Mutations in a nanobody against an Actinomycetes cyclophilin-like domain

The target is a cyclophilin-like domain-containing protein from Actinomycetes: MHDTPIHLIIGDDIVGATVWDTPTGRDLLDRLPVTLTFADFGGQEKVARLDGGLTMEGMPSGDDPEVGDLGYYAPNGVVVLYTGEVGFWNGIARIGRMEGDLSVITEHHDDFTVTIERAG

The starting nanobody, numbered sequentially along the chain, is: QVQLQESGGGSVQAGGSLRLSCVASGSTFRSYAMDWYRQAPGKQRELVAGILSPAFIEYGDFVKGRFTISRDNAKNTVYLQMDSLKPEDTAVYYCAAARSLYGQGNADYWGHGTQVTVSS

Backbone model:
């Protein structure tokens, strides 16, 4: 039972992150590498649709993500980079956490492309 | 604290086109998801189209490629281009704005609506 390091590649920048060993997290890892376009929603989150979605089987019905978390919101089929507080919602899966200075993420107010891949 | 004003409604023959506009007041317009809903007499309100960003657009199933939503953040305006109009599209069209991906209502703010009438 192991957490898996990943990279979020944004142009010339790399943000390190960890995917936790959860059913939804493992499903995401099986899709990597993947390139997604993220949109800012309200400054509190960046959201990107993932074709086909991820399983929620074996996950809690909802969760209350922390700033810096990597998540999945099942009702919309979106991978989420949490940059602010959103509270508890059914359908949220917390699946990992971004590391270091998140300004590379939070500075994007328009759409931006992220390639997600396993770290070395 | 967002006020929405629709315009561009009117009467048109089947097969025709209309372009709806919705101007929003507020400095945080770009942070909202902007939606168009419609409601015909005796029917429930239904989503026509929603846009957060160019990478995050949704259409109601009945649209089938006939309508295009867009937004101009510099003008605080969202548009709905409606082509190949059918009598079944006759309804009041409402602009709406949402601050959150999650939860409760489809939208936090609503315009007063603009009538679209499509004659056969």
């Amino acid at each position: 039972m192991h957490d898996t390091p990943i990279h979020l590649i944004i142009g010339d920048d790399i943000v390190g992150a960890t995917v936790w060993d959860t059913p939804t997290g493992r499903d995401l890892l099986d899709r990597l590498p993947v390139t997604l376009t993220f949109a800012d929603f309200g400054g509190q989150e960046k959201v990107a649709r993932l074709d086909g979605g991820l399983t929620m089987e074996g996950m809690p019905s909802g969760d209350d993500p922390e700033v810096g978390d990597l998540g999945y919101y099942a009702p919309n089929g979106v991978v989420v980079l949490y940059t602010g507080e959103v509270g508890f919602w059914n359908g949220i899966a917390r699946i990992g956490r971004m590391e270091g200075d998140l300004s590379v993420i939070t500075e994007h107010h328009d759409d931006f492309t992220v390639t997600i891949e396993r770290a070395g | 604290q967002v006020q929405l004003q629709e315009s561009g409604g009117g009467s048109v023959q089947a097969g025709g086109s209309l372009r709806l506009s919705c101007v929003a007041s507020g400095s945080t317009f770009r942070s909202y998801a902007m939606d168009w809903y419609r409601q015909a007499p005796g029917k429930q309100r239904e989503l026509v189209a929603g846009i957060l960003s160019p990478a995050f657009i949704e259409y109601g199933d009945f649209v089938k490629g006939r309508f295009t939503i867009s937004r101009d953040n510099a003008k605080n305006t969202v548009y709905l281009q409606m082509d190949s109009l059918k009598p079944e599209d006759t309804a009041v069209y409402y602009c709406a704005a949402a601050r959150s991906l999650y939860g409760q209502g489809n939208a936090d703010y609503w315009g007063h609506g603009t009538q679209v009438t499509v004659s056969s």

All structures and effects on binding here are computational predictions, not measurements.

The first round makes Tyr102Lys in the binder's CDR3. The tyrosine hydrogen-bonds to the target's Glu45 and Tyr82 and packs against Glu45, Tyr73, Val86, Trp89 and Ile92. The prediction is a much worse binder than the parent, the best design so far. No reliable pose emerges. Lysine could in principle pair with Glu45, but probably cannot replace a ring in such hydrophobic surroundings.

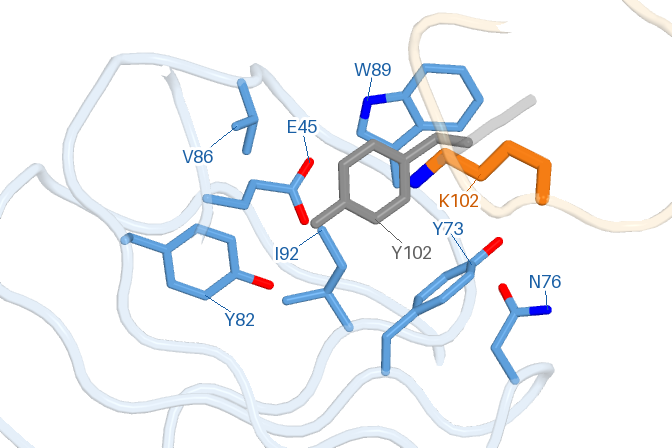
Tyr102Lys near target Glu45, Tyr82 and Trp89, with the old side chain gray, the new one orange and target residues blue. These views use one predicted model apiece and draw its polar contacts as dashes; the text counts only contacts that most of the models share.

Ser53His/Tyr102Gln changes the same tyrosine and a CDR2 serine that hydrogen-bonds to the target's Asp111. In the model, this variant falls far short of the parent. Its placement is uncertain. Losing the ring may be enough to explain that, though the histidine's share is unknown.

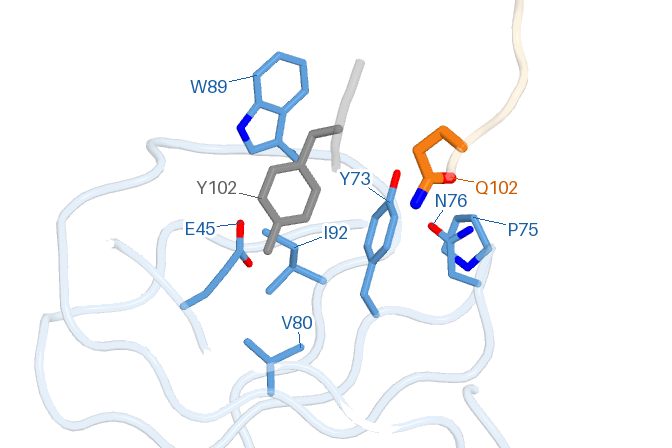
Tyr102Gln, laid onto the parent's pose, near target Glu45, Tyr73 and Trp89.

In Arg30Lys/Ser100Gly, the CDR1 arginine lies against the target's His109 and forms a salt bridge with Asp110, while the CDR3 serine only grazes Phe41. The pair is estimated to diminish binding sharply. No convincing complex forms. Lysine keeps the charge but lacks arginine's flat, branched tip, and glycine may loosen the loop; either could be responsible.

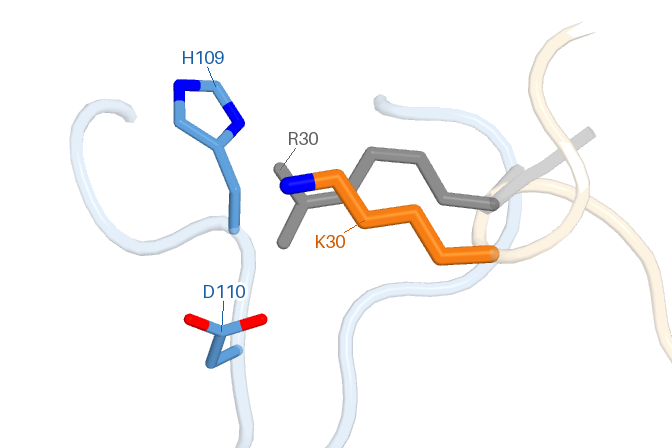
Arg30Lys beside target His109 and Asp110.

Leu52Phe enlarges a CDR2 residue that packs against the target's Ala39 and Phe41. Introducing it greatly decreases predicted affinity. The pose becomes unreliable, suggesting that a rigid ring fits poorly where the branched leucine sits.

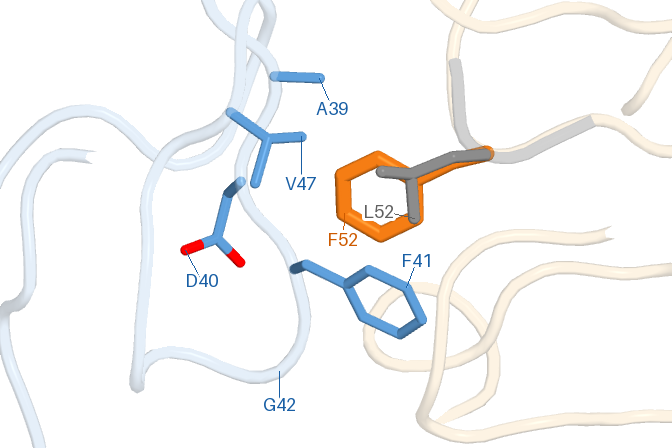
Leu52Phe, laid onto the parent's pose, near target Ala39 and Phe41.

Arg30Phe/Ser31Ala replaces the arginine that pairs with the target's Asp110, along with a neighbor that brushes Phe41 and Gly42. Next to the parent, the variant is expected to bind far worse. The model cannot place it with confidence. Loss of the salt bridge is a plausible cause, but is not tested alone.

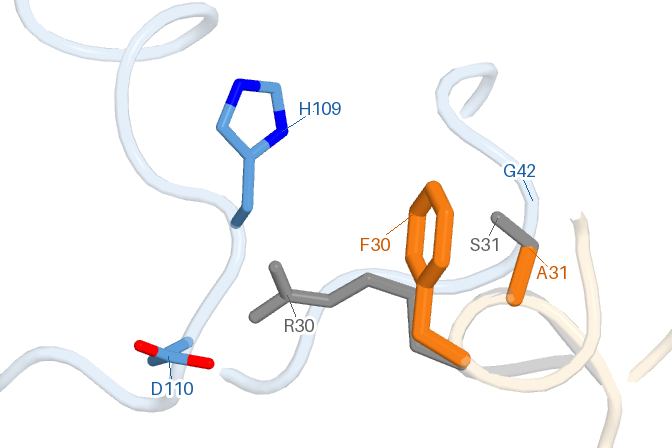
Arg30Phe/Ser31Ala, laid onto the parent's pose, near target Gly42, His109 and Asp110.

Leu101Met alters a CDR3 residue resting on the target's Phe41 and Tyr73. Versus the parent, this variant is probably the stronger binder, and it becomes the new parent. Methionine keeps both contacts and adds Val47 and Val78. Its longer, unbranched chain seems to reach further into this hydrophobic patch.

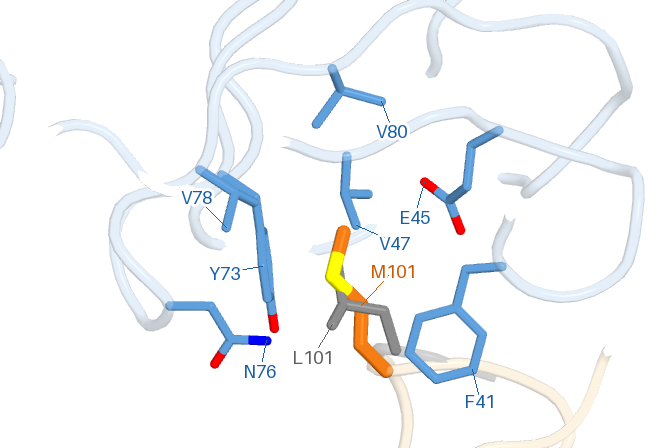
Leu101Met among target Phe41, Val47, Tyr73 and Val78.

Next is Ala55Ser/Ala98Val. In CDR2, Ala55 packs on the target's Thr37 and hydrogen-bonds to Asp111 through its backbone; in CDR3, Ala98 just brushes Phe41. The result is a better predicted binder, and both mutations are carried forward. Ser55 keeps those contacts and adds a side-chain hydrogen bond to Asp111, while Val98 stays peripheral. A backbone hydrogen bond between binder Ser31 and target Gly42 is lost. The new hydroxyl may explain the gain, but a contribution from valine cannot be excluded.

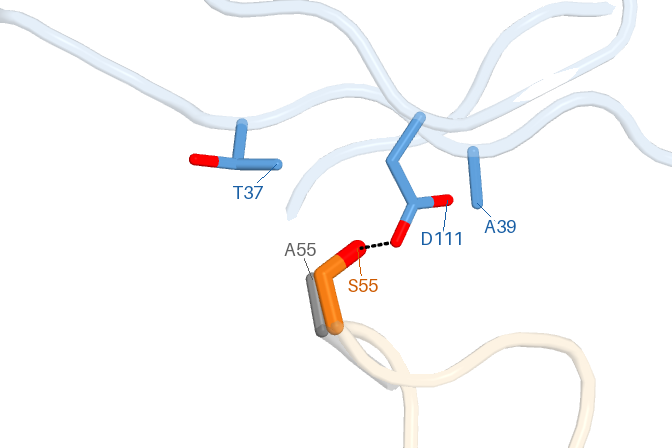
Ala55Ser near target Thr37, Ala39 and Asp111.

Ser55Arg/Met101Val replaces the serine bonded to the target's Asp111 and the methionine spanning Phe41, Val47, Tyr73 and Val78. As modelled, it badly underperforms the parent. There is no dependable pose. Arginine may be too large despite its complementary charge, and valine may be too short.

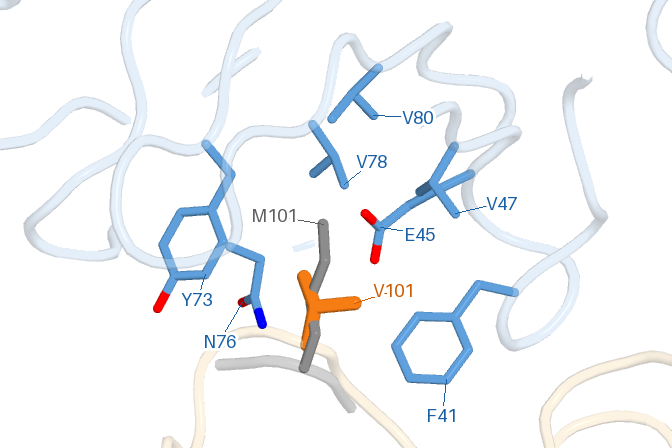
Met101Val near target Phe41, Val47, Tyr73 and Val78.

Ser53Asn/Met101Phe changes the other serine bonded to the target's Asp111 and puts a ring in the methionine's hydrophobic patch. The model estimates a steep loss of binding. It finds no trustworthy arrangement. Both replacements are bulkier, so crowding at either site is possible.

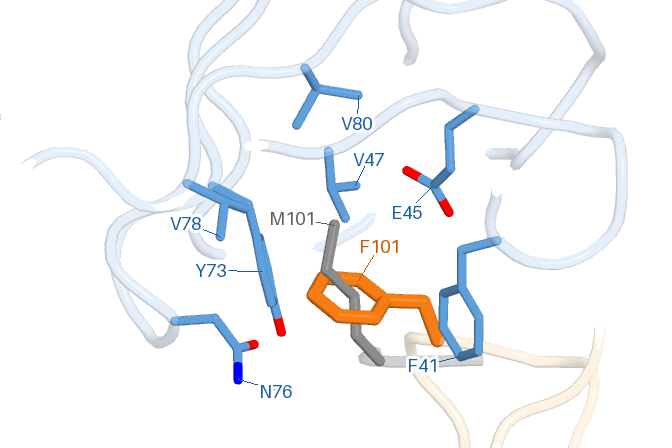
Met101Phe near target Phe41, Val47, Tyr73 and Val78.

Glu58Asp/Gly103Asn involves two marginal contacts: Glu58 in CDR2 with the target's Arg49, and Gly103 in CDR3 with Tyr73 and Trp89. Introducing the pair increases predicted affinity, and both mutations join the parent. Asp58 forms a salt bridge with Arg49, which loses its hydrogen bond to the backbone of binder Ile57. Asn103 only skims Trp89. The shorter acid appears better placed to meet the arginine, although the two effects are not separated.

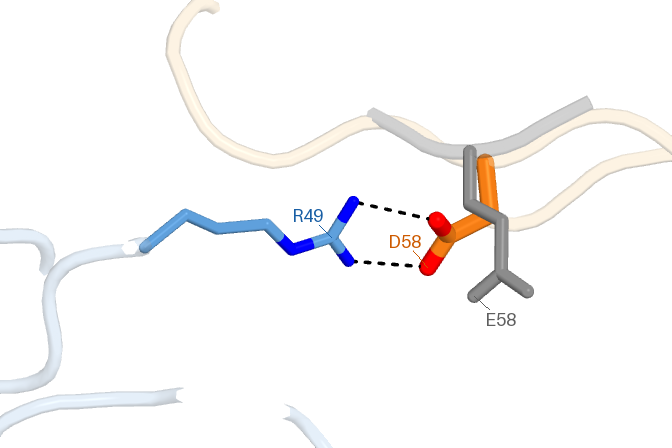
Glu58Asp beside target Arg49.

Ser31Thr/Ser100Thr adds a methyl group to two serines that lightly touch the target's Phe41, with Ser31 also near Gly42. The variant is expected to bind about as well as the parent, which is retained. Thr31 packs on Gly42 and makes a backbone hydrogen bond with it, while Thr100 grazes Phe41 and Gln44. The added contacts bring no evident benefit.

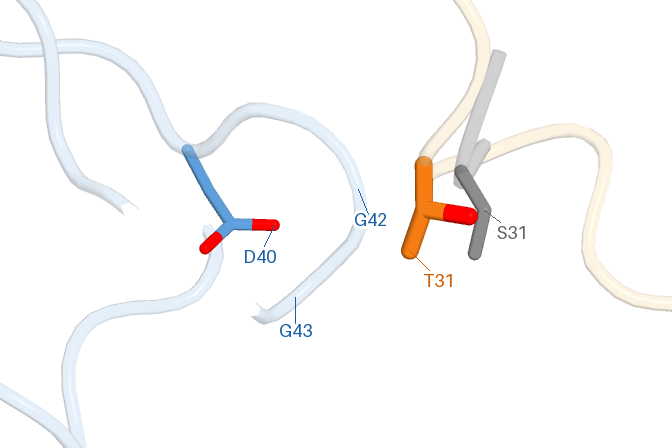
Ser31Thr near target Asp40, Gly42 and Gly43.

Asp58Glu/Met101Ile lengthens the acid paired with the target's Arg49 and swaps the methionine on the hydrophobic patch for a branched residue. Versus the parent, it is probably the weaker binder. The salt bridge disappears, although binder Ile57 regains its backbone bond to Arg49. Ile101 touches Phe41 and Tyr73 but misses Val47 and Val78, as leucine did. Both losses could contribute, and both point to side-chain length and shape mattering here.

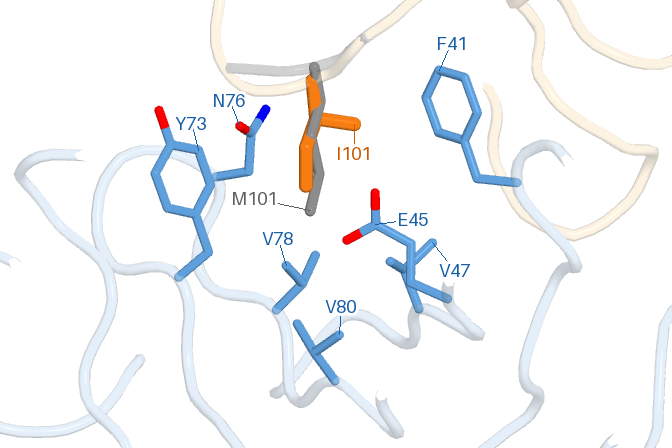
Met101Ile near target Phe41, Val47, Tyr73 and Val78.

Ser100Thr/Asn106Gln changes two CDR3 residues, the first just touching the target's Phe41 and the second making no steady contact. No real change in binding is predicted, and neither is kept. Both remain peripheral, which probably explains the tolerance. Binder Gln104 gains a hydrogen bond to target Tyr73, without apparent advantage.

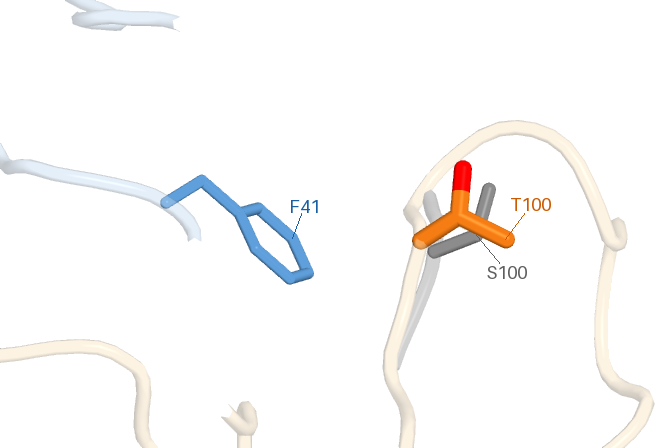
Ser100Thr beside target Phe41.

Tyr102Trp puts a larger aromatic in place of the ring that bonds to the target's Glu45 and Tyr82 and packs against Trp89 and its neighbors. In the model it performs far below the parent. The interface rearranges: Trp102 lies on target Phe41 and makes a backbone hydrogen bond to Asn76. Binder Ser100 and Met101 move onto Trp89, Met101 leaves Phe41 and Val47, and binder Ala33 also loses Phe41. Aromatic character alone seems insufficient, and the site probably needs tyrosine's size and hydroxyl.

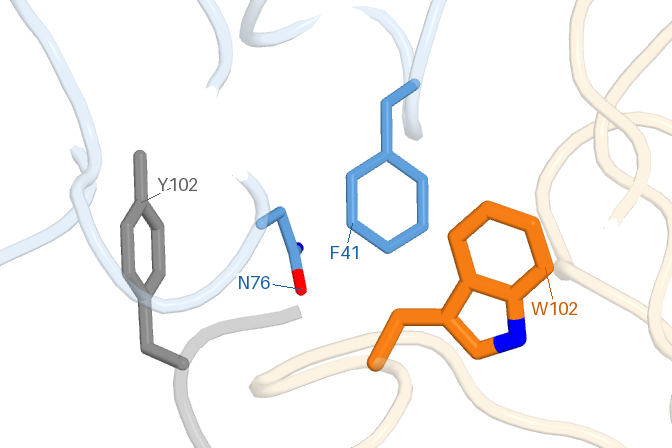
Tyr102Trp, with the old binder laid onto the new pose, near target Phe41 and Asn76.

Ser55Val/Tyr102Asn removes the hydroxyl bonded to the target's Asp111 and the ring bonded to Glu45 and Tyr82. The estimate is greatly diminished binding. Val55 packs on Thr37 and Asp111 but makes neither of serine's hydrogen bonds. Asn102 bonds to Tyr73 and touches Trp89, yet misses Glu45, Tyr82, Val86 and Ile92. Binder Met101 picks up target Asn76, but this apparently does little to offset the losses at both sites.

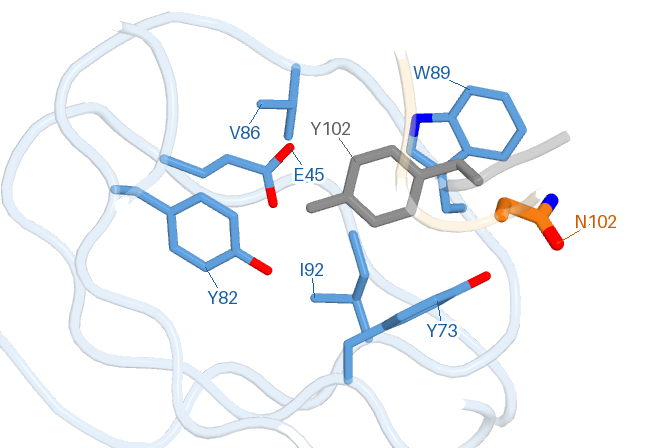
Tyr102Asn near target Glu45, Tyr73, Tyr82 and Trp89.

Ser100Thr is then made alone, at the position that skims the target's Phe41. It leaves predicted affinity essentially unchanged and is not adopted. Threonine makes the same faint contact, so its methyl group seems to have little to pack against.

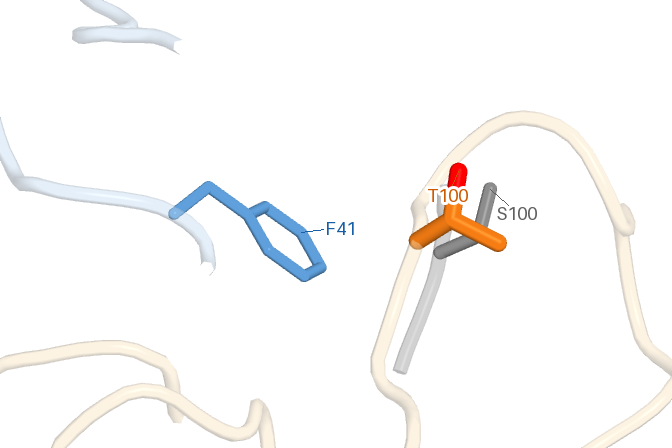
Ser100Thr next to target Phe41.

Phe56Tyr adds a hydroxyl to the CDR2 ring lying on the target's Ala39, Val47, Arg49 and Val78. The variant is expected to bind about equally well, and the parent stands. Tyrosine gains a hydrogen bond to Asn76 and loses contact with Ala39. These may cancel, or the new bond may be worth little more than one to water.

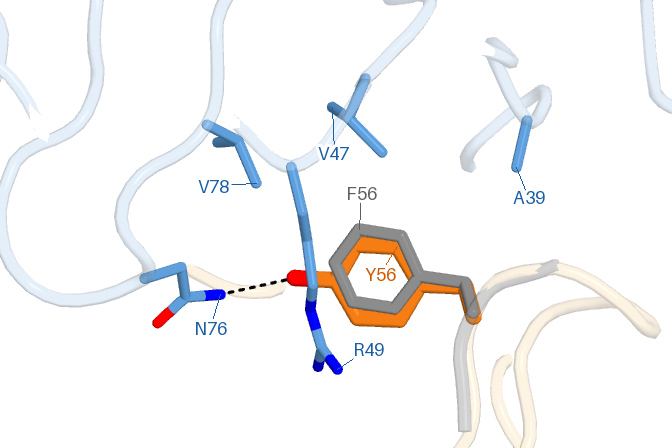
Phe56Tyr among target Ala39, Val47, Arg49, Asn76 and Val78.

Leu52Phe/Gln104Asp changes the leucine on the target's Ala39 and Phe41 and a CDR3 glutamine that hydrogen-bonds to Asn76. Versus the parent, it is probably a far weaker binder. No reliable pose is found. Leu52Phe was damaging alone, so this says little about Asp104.

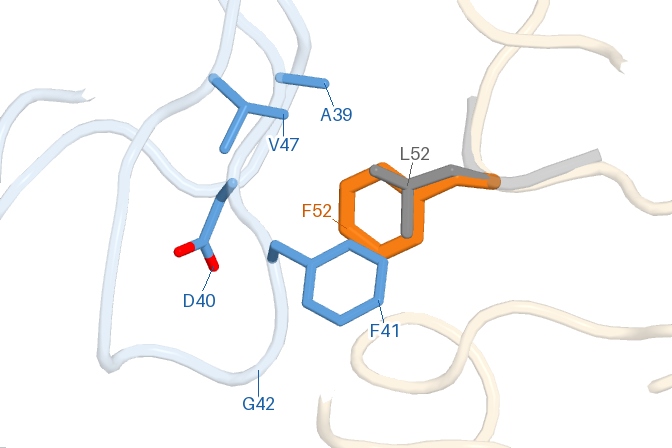
Leu52Phe near target Ala39, Asp40 and Phe41.

Leu52Phe/Ser100Thr pairs the same leucine replacement with a change at the serine grazing the target's Phe41. The prediction is a much worse binder. This time there is a pose, with Phe52 packing on Ala39, Asp40 and Phe41 and Thr100 still marginal. Since Ser100Thr alone is neutral, phenylalanine is the likely cause. The contacts do not explain the loss, though a strained fit is possible.

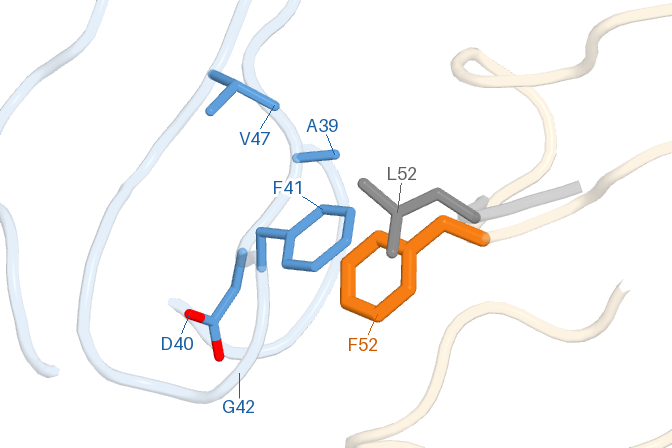
Leu52Phe beside target Ala39, Phe41 and Val47.

The best design carries Ala55Ser/Glu58Asp/Ala98Val/Leu101Met/Gly103Asn. It has a confidently modelled interface and is predicted to bind far better than the starting nanobody. Its sequence is: QVQLQESGGGSVQAGGSLRLSCVASGSTFRSYAMDWYRQAPGKQRELVAGILSPSFIDYGDFVKGRFTISRDNAKNTVYLQMDSLKPEDTAVYYCAAVRSMYNQGNADYWGHGTQVTVSS

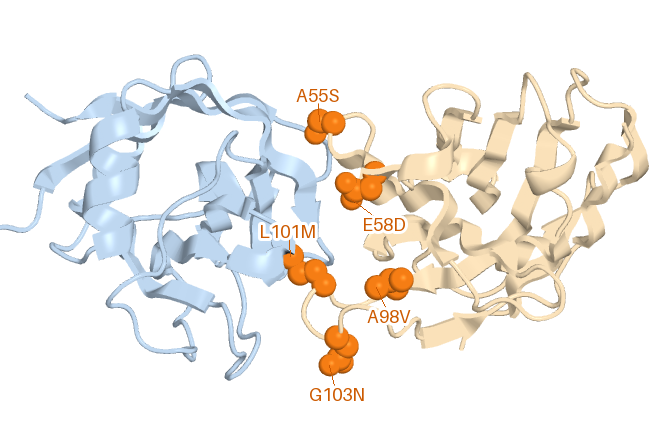
The whole final complex, with the target pale blue, the binder pale orange and the side chains that differ from the start as orange spheres.

Against this target, the predictions favor closely fitted hydrophobic side chains, mainly from CDR3 and CDR2. Binder position 102 wants tyrosine, with its ring among the target's Tyr73, Val86, Trp89 and Ile92 and hydrogen bonds to Glu45 and Tyr82. Position 101 does best with flexible methionine, which reaches target Val47 and Val78 as well as Phe41 and Tyr73. Binder Leu52 and Ala33 also cover Phe41, and position 56 takes either phenylalanine or tyrosine.

Around these, the favored design has serines at 53 and 55 for the target's Asp111, Arg30 for His109 and Asp110, Asp58 for Arg49, and Gln104 for Asn76. These preferences are less certain, since each was changed only alongside another mutation. Binder positions 31, 100 and 106 tolerate conservative changes with no predicted gain. The predictions argue against replacing Tyr102, putting phenylalanine at 52, or assuming that an extra contact means tighter binding, and they suggest caution with branched or aromatic residues at 101 and bulky ones at 53 and 55.